Client: What is the target, and where does the binder sit?

Consultant: It is a PqqD family protein from Candidatus Portnoybacteria, possibly just one domain. The binder, a nanobody, covers a largely helical patch with adjoining loops and strands. All structures and binding outcomes here are computed, not measured.

Client: The target sequence is: MEKLNSIYRKNPTVVTKKIGDRIIIVPTQQQTNDFESVFSLNDMAAGIWVMIDGQTPLSTIKERIFQTFDVAPKQAHKDLTDFVLRLKGLNMILLC

The starting nanobody, numbered sequentially along its chain, is: EVQLVESGGGLVQAGGSLRLSCVASGITVEDAMIAWYRQPPGNERDWVATIFRSSRRYADSVKGRFTVSRDNAKNTLYLQMNSLEPEDTATYYCWDRRNKIWGQGTLVTVSS

Backbone model:
């Protein structure tokens, strides 16, 4: 379970690229447990990815989701926590 | 170096319109997450609107009256303010979420 006061940073082993209108995350090195395909981000995910900066708690990111996208607060919470769990499982973010 | 410069503020009568500009340098507005905030005299800054990619969001107090837009060729964001009311009087700022940079602000005064 993700605590909303947690702060995450991007794993330095991944890079963010823009190809046309697509934002993707690409691993730059292999690990035995890591998923190696590119990870394409929709607009909500891209927005969350921008806000994961090693300084912003998840509670603040959730508020910014509500101010950025047309979603209800409970849906913003669910979308954020689901995405954070996915990024953790793919080793794309690190707890600070 | 990232900079945001607001302009277009002034004195306007209630019911009138103004268009604010936020000119960016050091970033590409097409890719940016930028929000408009306002600070009424003697108060804290309040969120007004956000633009990011295809998404545009507005505070309840300005919905239907304000529109945020982007001109990528001029690297500029706009806030079109219609049906202005005296409570819209504030210094308006744009804010870049990624770089955590504020503009210097532009004052809007709405008279009765």
């Amino acid at each position: 379970m993700e605590k909303l006061n947690s702060i995450y940073r991007k794993n330095p082993t991944v890079v963010t690229k823009k190809i046309g209108d697509r934002i993707i995350i690409v691993p730059t090195q292999q690990q035995t447990n890591d998923f190696e395909s590119v990870f394409s981000l929709n607009d909500m995910a891209a927005g969350i990815w921008v806000m994961i900066d090693g300084q912003t708690p998840l509670s603040t990111i959730k508020e910014r989701i509500f101010q950025t996208f047309d979603v209800a607060p409970k849906q913003a919470h669910k979308d954020l926590t689901d995405f954070v769990l996915r990024l953790k499982g793919l080793n794309m973010i690190l707890l600070c | 170096e990232v900079q945001l410069v607001e302009s277009g503020g002034g004195l306007v009568q209630a019911g009138g319109s103004l268009r604010l500009s936020c000119v960016a340098s050091g970033i590409t507005v097409e890719d940016a997450m930028i929000a408009w905030y306002r600070q009424p005299p003697g108060n804290e800054r309040d969120w007004v609107a956000t633009i990011f990619r295809s998404s545009r969001r507005y505070a309840d107090s300005v919905k239907g009256r304000f529109t945020v837009s982007r001109d990528n060729a001029k690297n500029t964001l706009y806030l079109q303010m219609n049906s202005l009311e005296p409570e819209d009087t504030a210094t308006y700022y744009c804010w870049d979420r990624r770089n955590k940079i504020w503009g210097q602000g532009t004052l809007v005064t709405v008279s009765s």

What happens when binder Arg57 goes to Phe?

Consultant: Predicted affinity decreases sharply. In CDR2, Arg57 hydrogen-bonds to the backbone of target Phe66 and Phe69 and lies along Gln67 through Asp70. The variant has no reliable pose, but a rigid ring may fit poorly where a flexible chain lay.

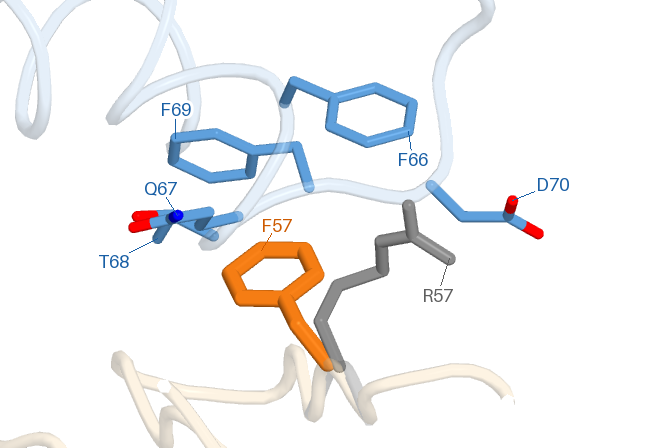
Arg57 (gray) to Phe (orange), overlaid on the earlier pose beside target Phe66 through Asp70 (blue). In every panel, a dashed line is a polar contact in that particular model; some don't hold up in repeat predictions, and the text doesn't count them.

Client: What about Asp31 to Leu with Lys100 to Leu?

Consultant: That is a much poorer predicted binder, with no dependable pose. Asp31 in CDR1 forms a salt bridge with target Lys18, and Lys100 in CDR3 pairs with target Asp53 and hydrogen-bonds to Gln55. Leucine can make none of these bonds, though either loss could dominate.

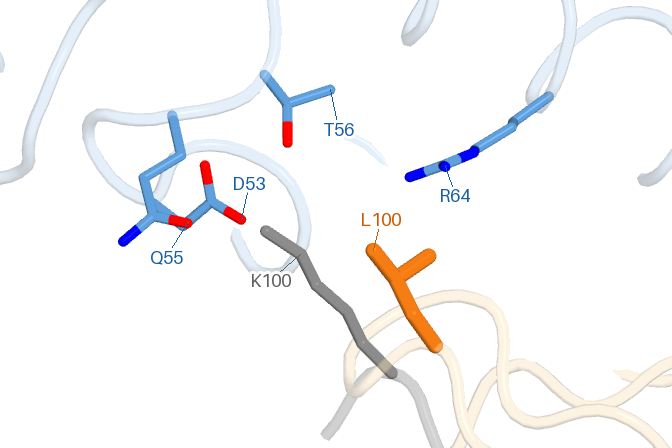
Lys100 to Leu, near target Asp53, Gln55 and Thr56.

Client: And Arg53 to Pro with Ser55 to His, in CDR2?

Consultant: These mutations are expected to reduce affinity. Arg53 bonds to the backbone of target Asp21 and pairs with Asp43, while binder Ser55 rests against target Phe69. The new contacts are uncertain, but proline cannot replace that positive charge.

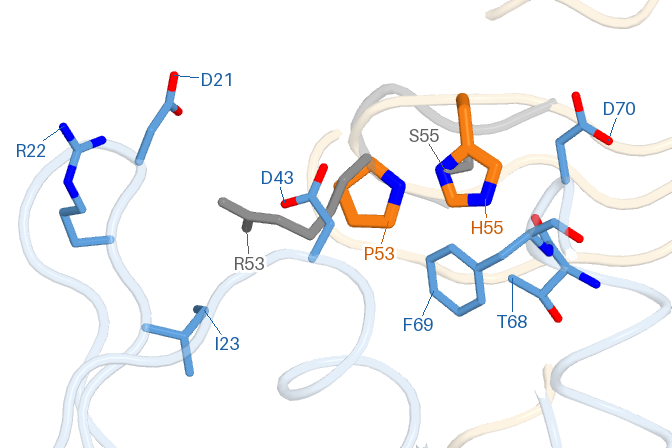
Arg53 to Pro and Ser55 to His, overlaid on the earlier pose near target Asp21, Asp43 and Phe69.

Client: How does Thr50 to Arg fare?

Consultant: Predicted affinity decreases greatly. This CDR2 threonine hydrogen-bonds to the backbone of target Gln67 and touches Thr68. Arginine is probably too long for such close quarters, although the variant cannot be placed with confidence.

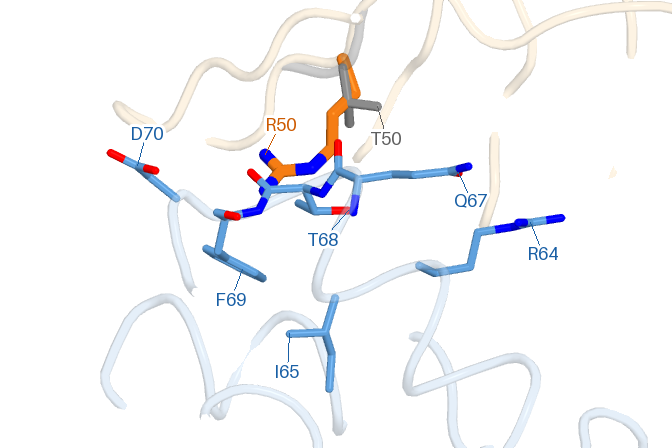
Thr50 to Arg, overlaid on the earlier pose near target Gln67 and Thr68.

Client: What of Phe52 to Leu with Arg97 to Leu?

Consultant: The result is a far poorer predicted binder, without a trustworthy pose. Phe52 in CDR2 nestles against target Ala46, Gly47, Thr68 and Phe69. Arg97 in CDR3 touches target Met51 and hydrogen-bonds to Thr56. Leucine may underfill the first site and cannot make that bond at the second.

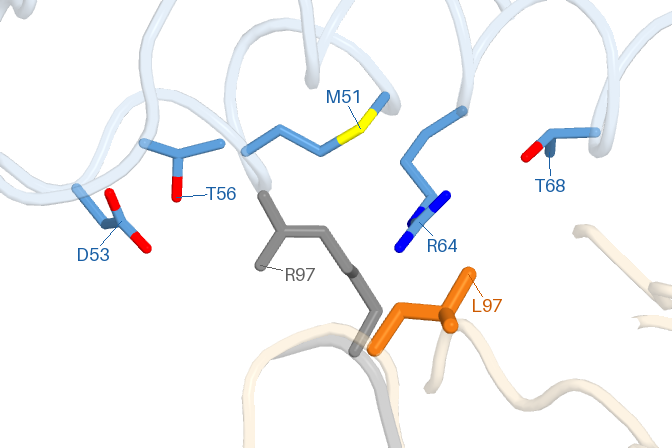
Arg97 to Leu, overlaid on the earlier pose near target Met51, Thr56 and Arg64.

Client: What does Ser54 to Lys do?

Consultant: Predicted affinity increases, making this the current lead. Ser54 in CDR2 only grazes target Asp43; lysine grazes both Asp21 and Asp43, and binder Arg53 gains a salt bridge to target Asp21. Extra positive charge plausibly suits this acidic patch.

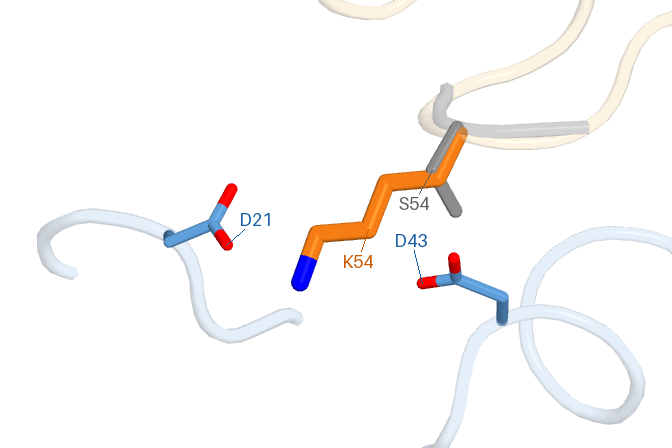
Ser54 to Lys, beside target Asp21 and Asp43.

Client: And Asp31 to Glu with Arg53 to Asn?

Consultant: This trial is expected to reduce affinity greatly, and its pose is unresolved. Glutamate keeps the charge facing target Lys18, with longer reach. Asparagine cannot keep the salt bridges to target Asp21 and Asp43, making it the likelier, though unproven, cause.

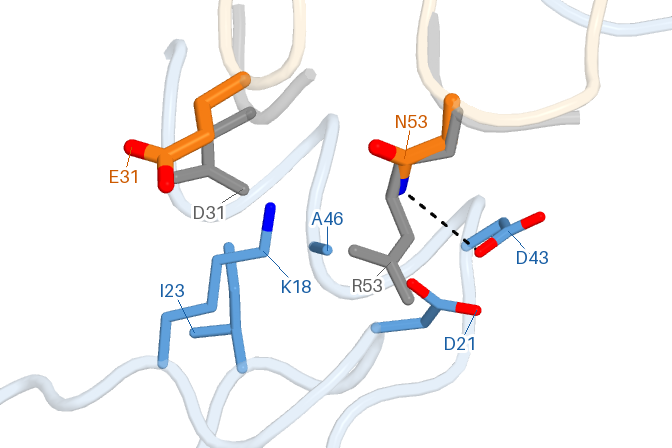
Arg53 to Asn and Asp31 to Glu, with target Lys18, Asp21 and Asp43.

Client: How about Arg57 to Met with Arg98 to Val?

Consultant: That is a better predicted binder and becomes the current lead. Met57 gives up arginine's backbone bonds and a salt bridge to target Asp70, yet still lies along Gln67 through Asp70. In CDR3, Val98 keeps the contact with target Val50, perhaps a better hydrophobic match. Binder Ser55 also gains a bond to the backbone of target Thr68. Neither mutation can be credited alone.

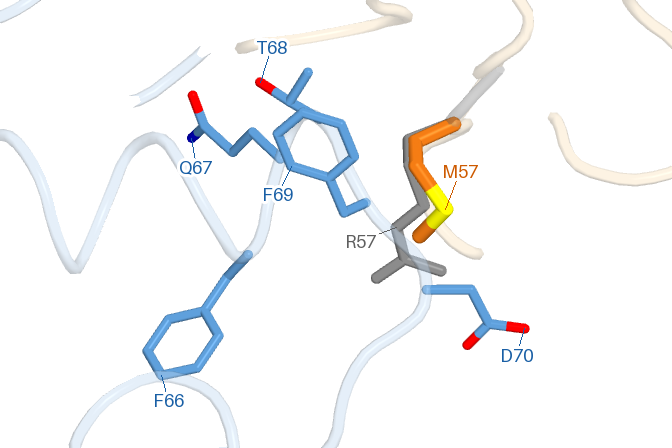
Arg57 to Met, along target Phe66 through Asp70.

Client: What comes of Arg53 to Lys with Ser55 to Tyr?

Consultant: Predicted affinity decreases steeply. Lys53 keeps the backbone bond to target Asp21 but loses the salt bridges to Asp21 and Asp43, while Tyr55 touches target Asp43 and Phe69. Binder Glu30 and Lys54 also lose salt bridges, and Phe52 loses touch with target Ala46. Charge alone may not replace arginine, or tyrosine may crowd the loop.

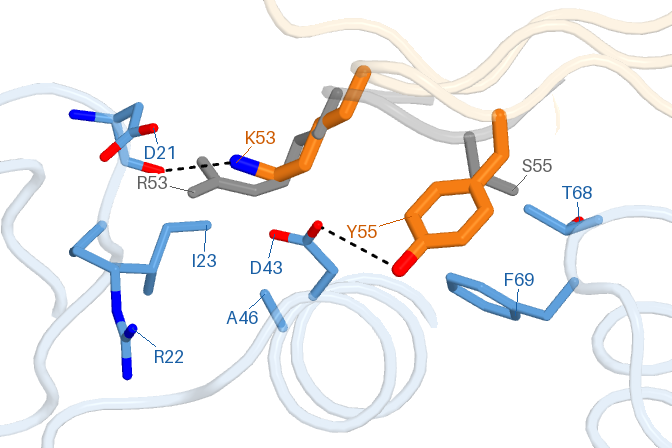
Arg53 to Lys and Ser55 to Tyr, with target Asp21, Asp43 and Phe69.

Client: And Thr50 to Ser with Trp95 to Gln?

Consultant: The pair is expected to enhance affinity, and both join the current lead. Ser50 keeps the backbone bond to target Gln67 but no longer touches Thr68, and binder Ser55 loses its bond there. Position 95 in CDR3 has no stable target contact either way. The contacts do not explain the gain.

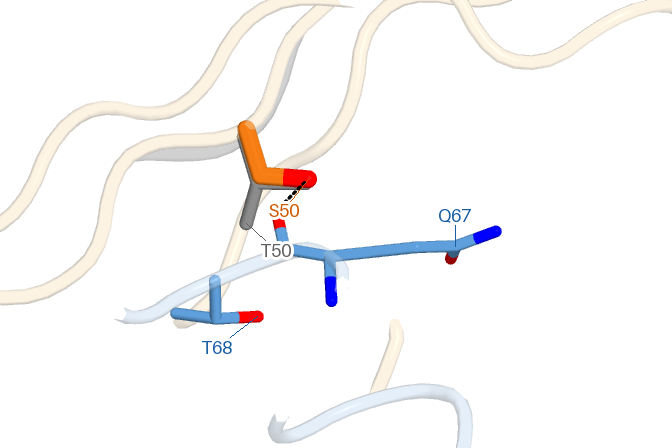
Thr50 to Ser, beside target Gln67 and Thr68.

Client: What about Phe52 to Val with Arg53 to Leu?

Consultant: It is a much poorer predicted binder, and no clear pose emerges. The pair removes both the ring against target Ala46 and Gly47 and the charge facing Asp21 and Asp43, probably undermining neighboring anchors at once.

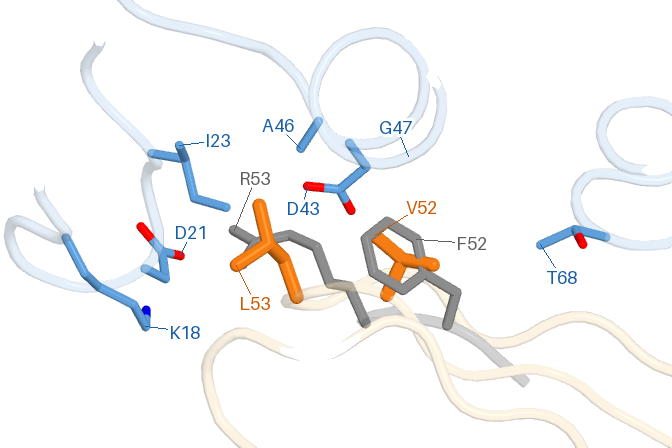
Phe52 to Val and Arg53 to Leu, with target Asp21, Asp43, Ala46 and Gly47.

Client: Suppose Phe52 to Val comes with Ser50 to Met?

Consultant: Predicted affinity again decreases greatly, with the pose uncertain. Methionine lacks a hydroxyl to offer the backbone of target Gln67 and may be too large, while valine likely cannot span the surface phenylalanine covers.

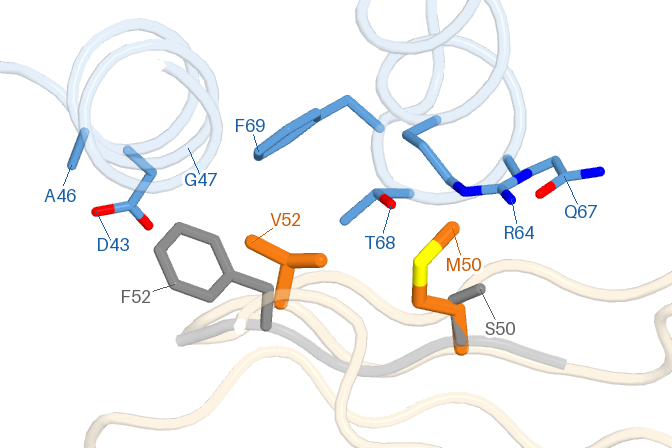
Phe52 to Val and Ser50 to Met, overlaid on the earlier pose near target Gly47, Gln67 and Phe69.

Client: How do Ala32 to Ser and Met57 to Tyr fare?

Consultant: They are expected to reduce affinity substantially. Position 32 in CDR1 makes no lasting target contact, and Tyr57 touches target Gln67 through Asp70 just as methionine does. Binder Asp31 stops packing against target Lys18, but other contacts appear, so contacts explain little. Together with the Phe57 trial, this suggests rings suit that position poorly.

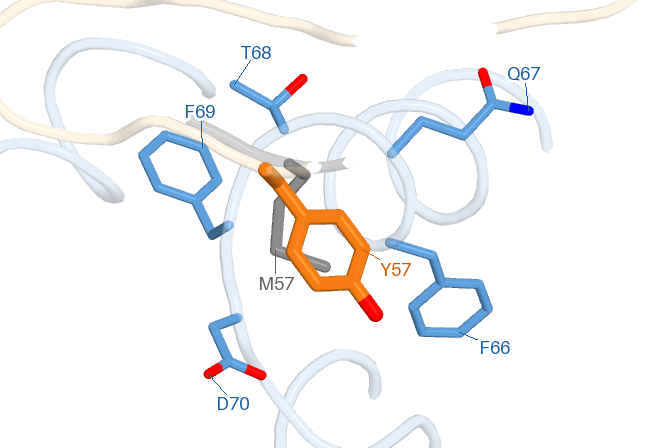
Met57 to Tyr, along target Phe66 through Asp70.

Client: And Phe52 to Arg with Ser55 to Ile?

Consultant: That gives a far poorer predicted binder, lacking a credible pose. Arginine would bring charge to the largely nonpolar patch around target Ala46, Gly47 and Phe69. Isoleucine would add bulk where serine meets target Phe69. Either could be responsible.

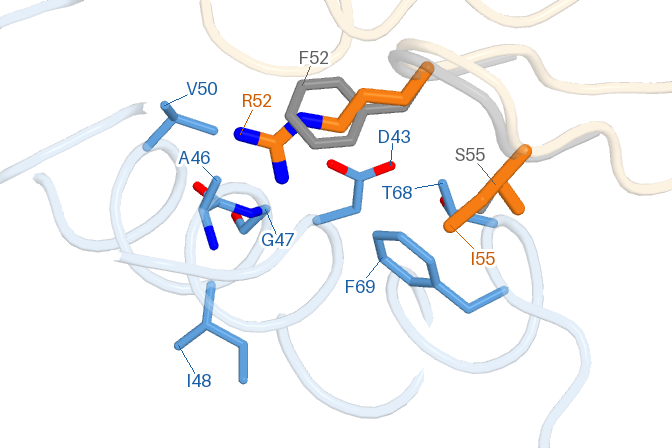
Phe52 to Arg and Ser55 to Ile, overlaid on the earlier pose near target Ala46, Gly47 and Phe69.

Client: What about Ser50 to Thr with Met57 to Lys?

Consultant: Predicted affinity increases, and this becomes the current lead. Thr50 regains contact with target Thr68 while keeping its bond to Gln67. Lys57 packs along a shorter stretch than methionine but restores the backbone bonds to target Phe66 and Phe69. A flexible hydrogen-bond donor seems well suited here, though the two mutations' effects cannot be separated.

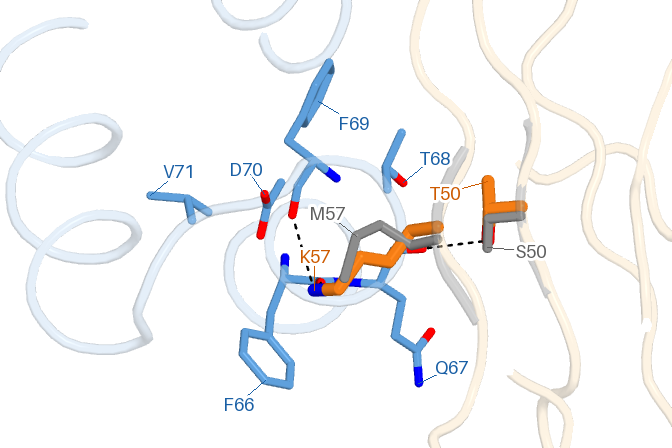
Met57 to Lys and Ser50 to Thr, with target Phe66 through Val71.

Client: What happens with Glu30 to Asp and Met33 to Gln, in CDR1?

Consultant: Predicted affinity decreases. Asp30 preserves the salt bridge to target Lys18. Gln33 trades methionine's packing against target Gly47 and Met51 for a hydrogen bond to Thr68, which may not repay the lost nonpolar contact.

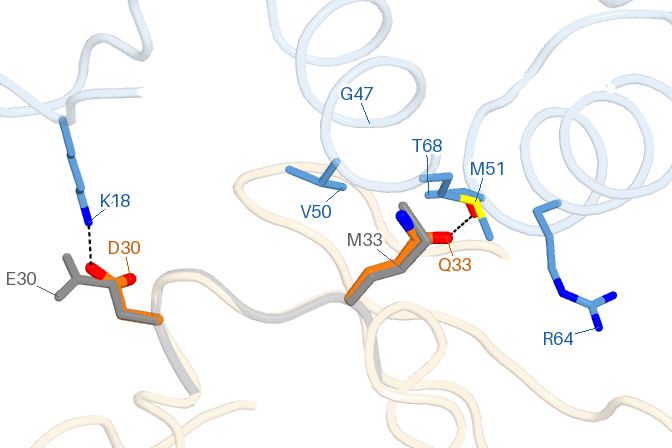
Met33 to Gln and Glu30 to Asp, with target Lys18, Gly47, Met51 and Thr68.

Client: Which design is best overall?

Consultant: The current lead, a far better predicted binder than the start. It carries Ser54 to Lys, Arg57 to Lys, Trp95 to Gln and Arg98 to Val, with Thr50 restored, and its interface is confidently modelled.

Its sequence is: EVQLVESGGGLVQAGGSLRLSCVASGITVEDAMIAWYRQPPGNERDWVATIFRKSRKYADSVKGRFTVSRDNAKNTLYLQMNSLEPEDTATYYCQDRVNKIWGQGTLVTVSS

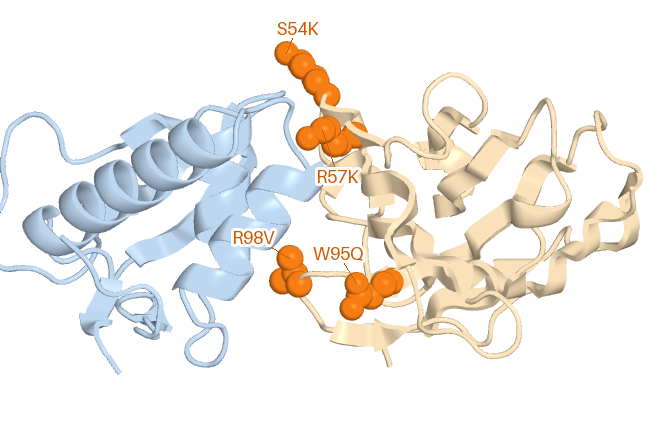
The final complex, with the target pale blue, the binder pale orange and side chains that differ from the start as orange spheres.

Client: So what does this target want from a binder?

Consultant: The predictions favor an interface centered on CDR2. They favor a small hydroxyl side chain at 50 for the backbone of target Gln67, phenylalanine at 52 against target Ala46 and Gly47, and Arg53 with Lys54 facing target Asp21 and Asp43. Binder position 55 does best small, and 57 long and flexible, ideally able to bond to the backbone of target Phe66 and Phe69.

Around that core, they favor acidic residues at 30 and 31 for target Lys18, Lys100 for target Asp53, and nonpolar Met33 and Val98 for target Met51 and Val50. They disfavor rings at 57, bulk at 50 or 55, replacing Phe52 or Arg53, and stripping the outer salt bridges. Most of these preferences come from paired mutations, so individual contributions remain inferences.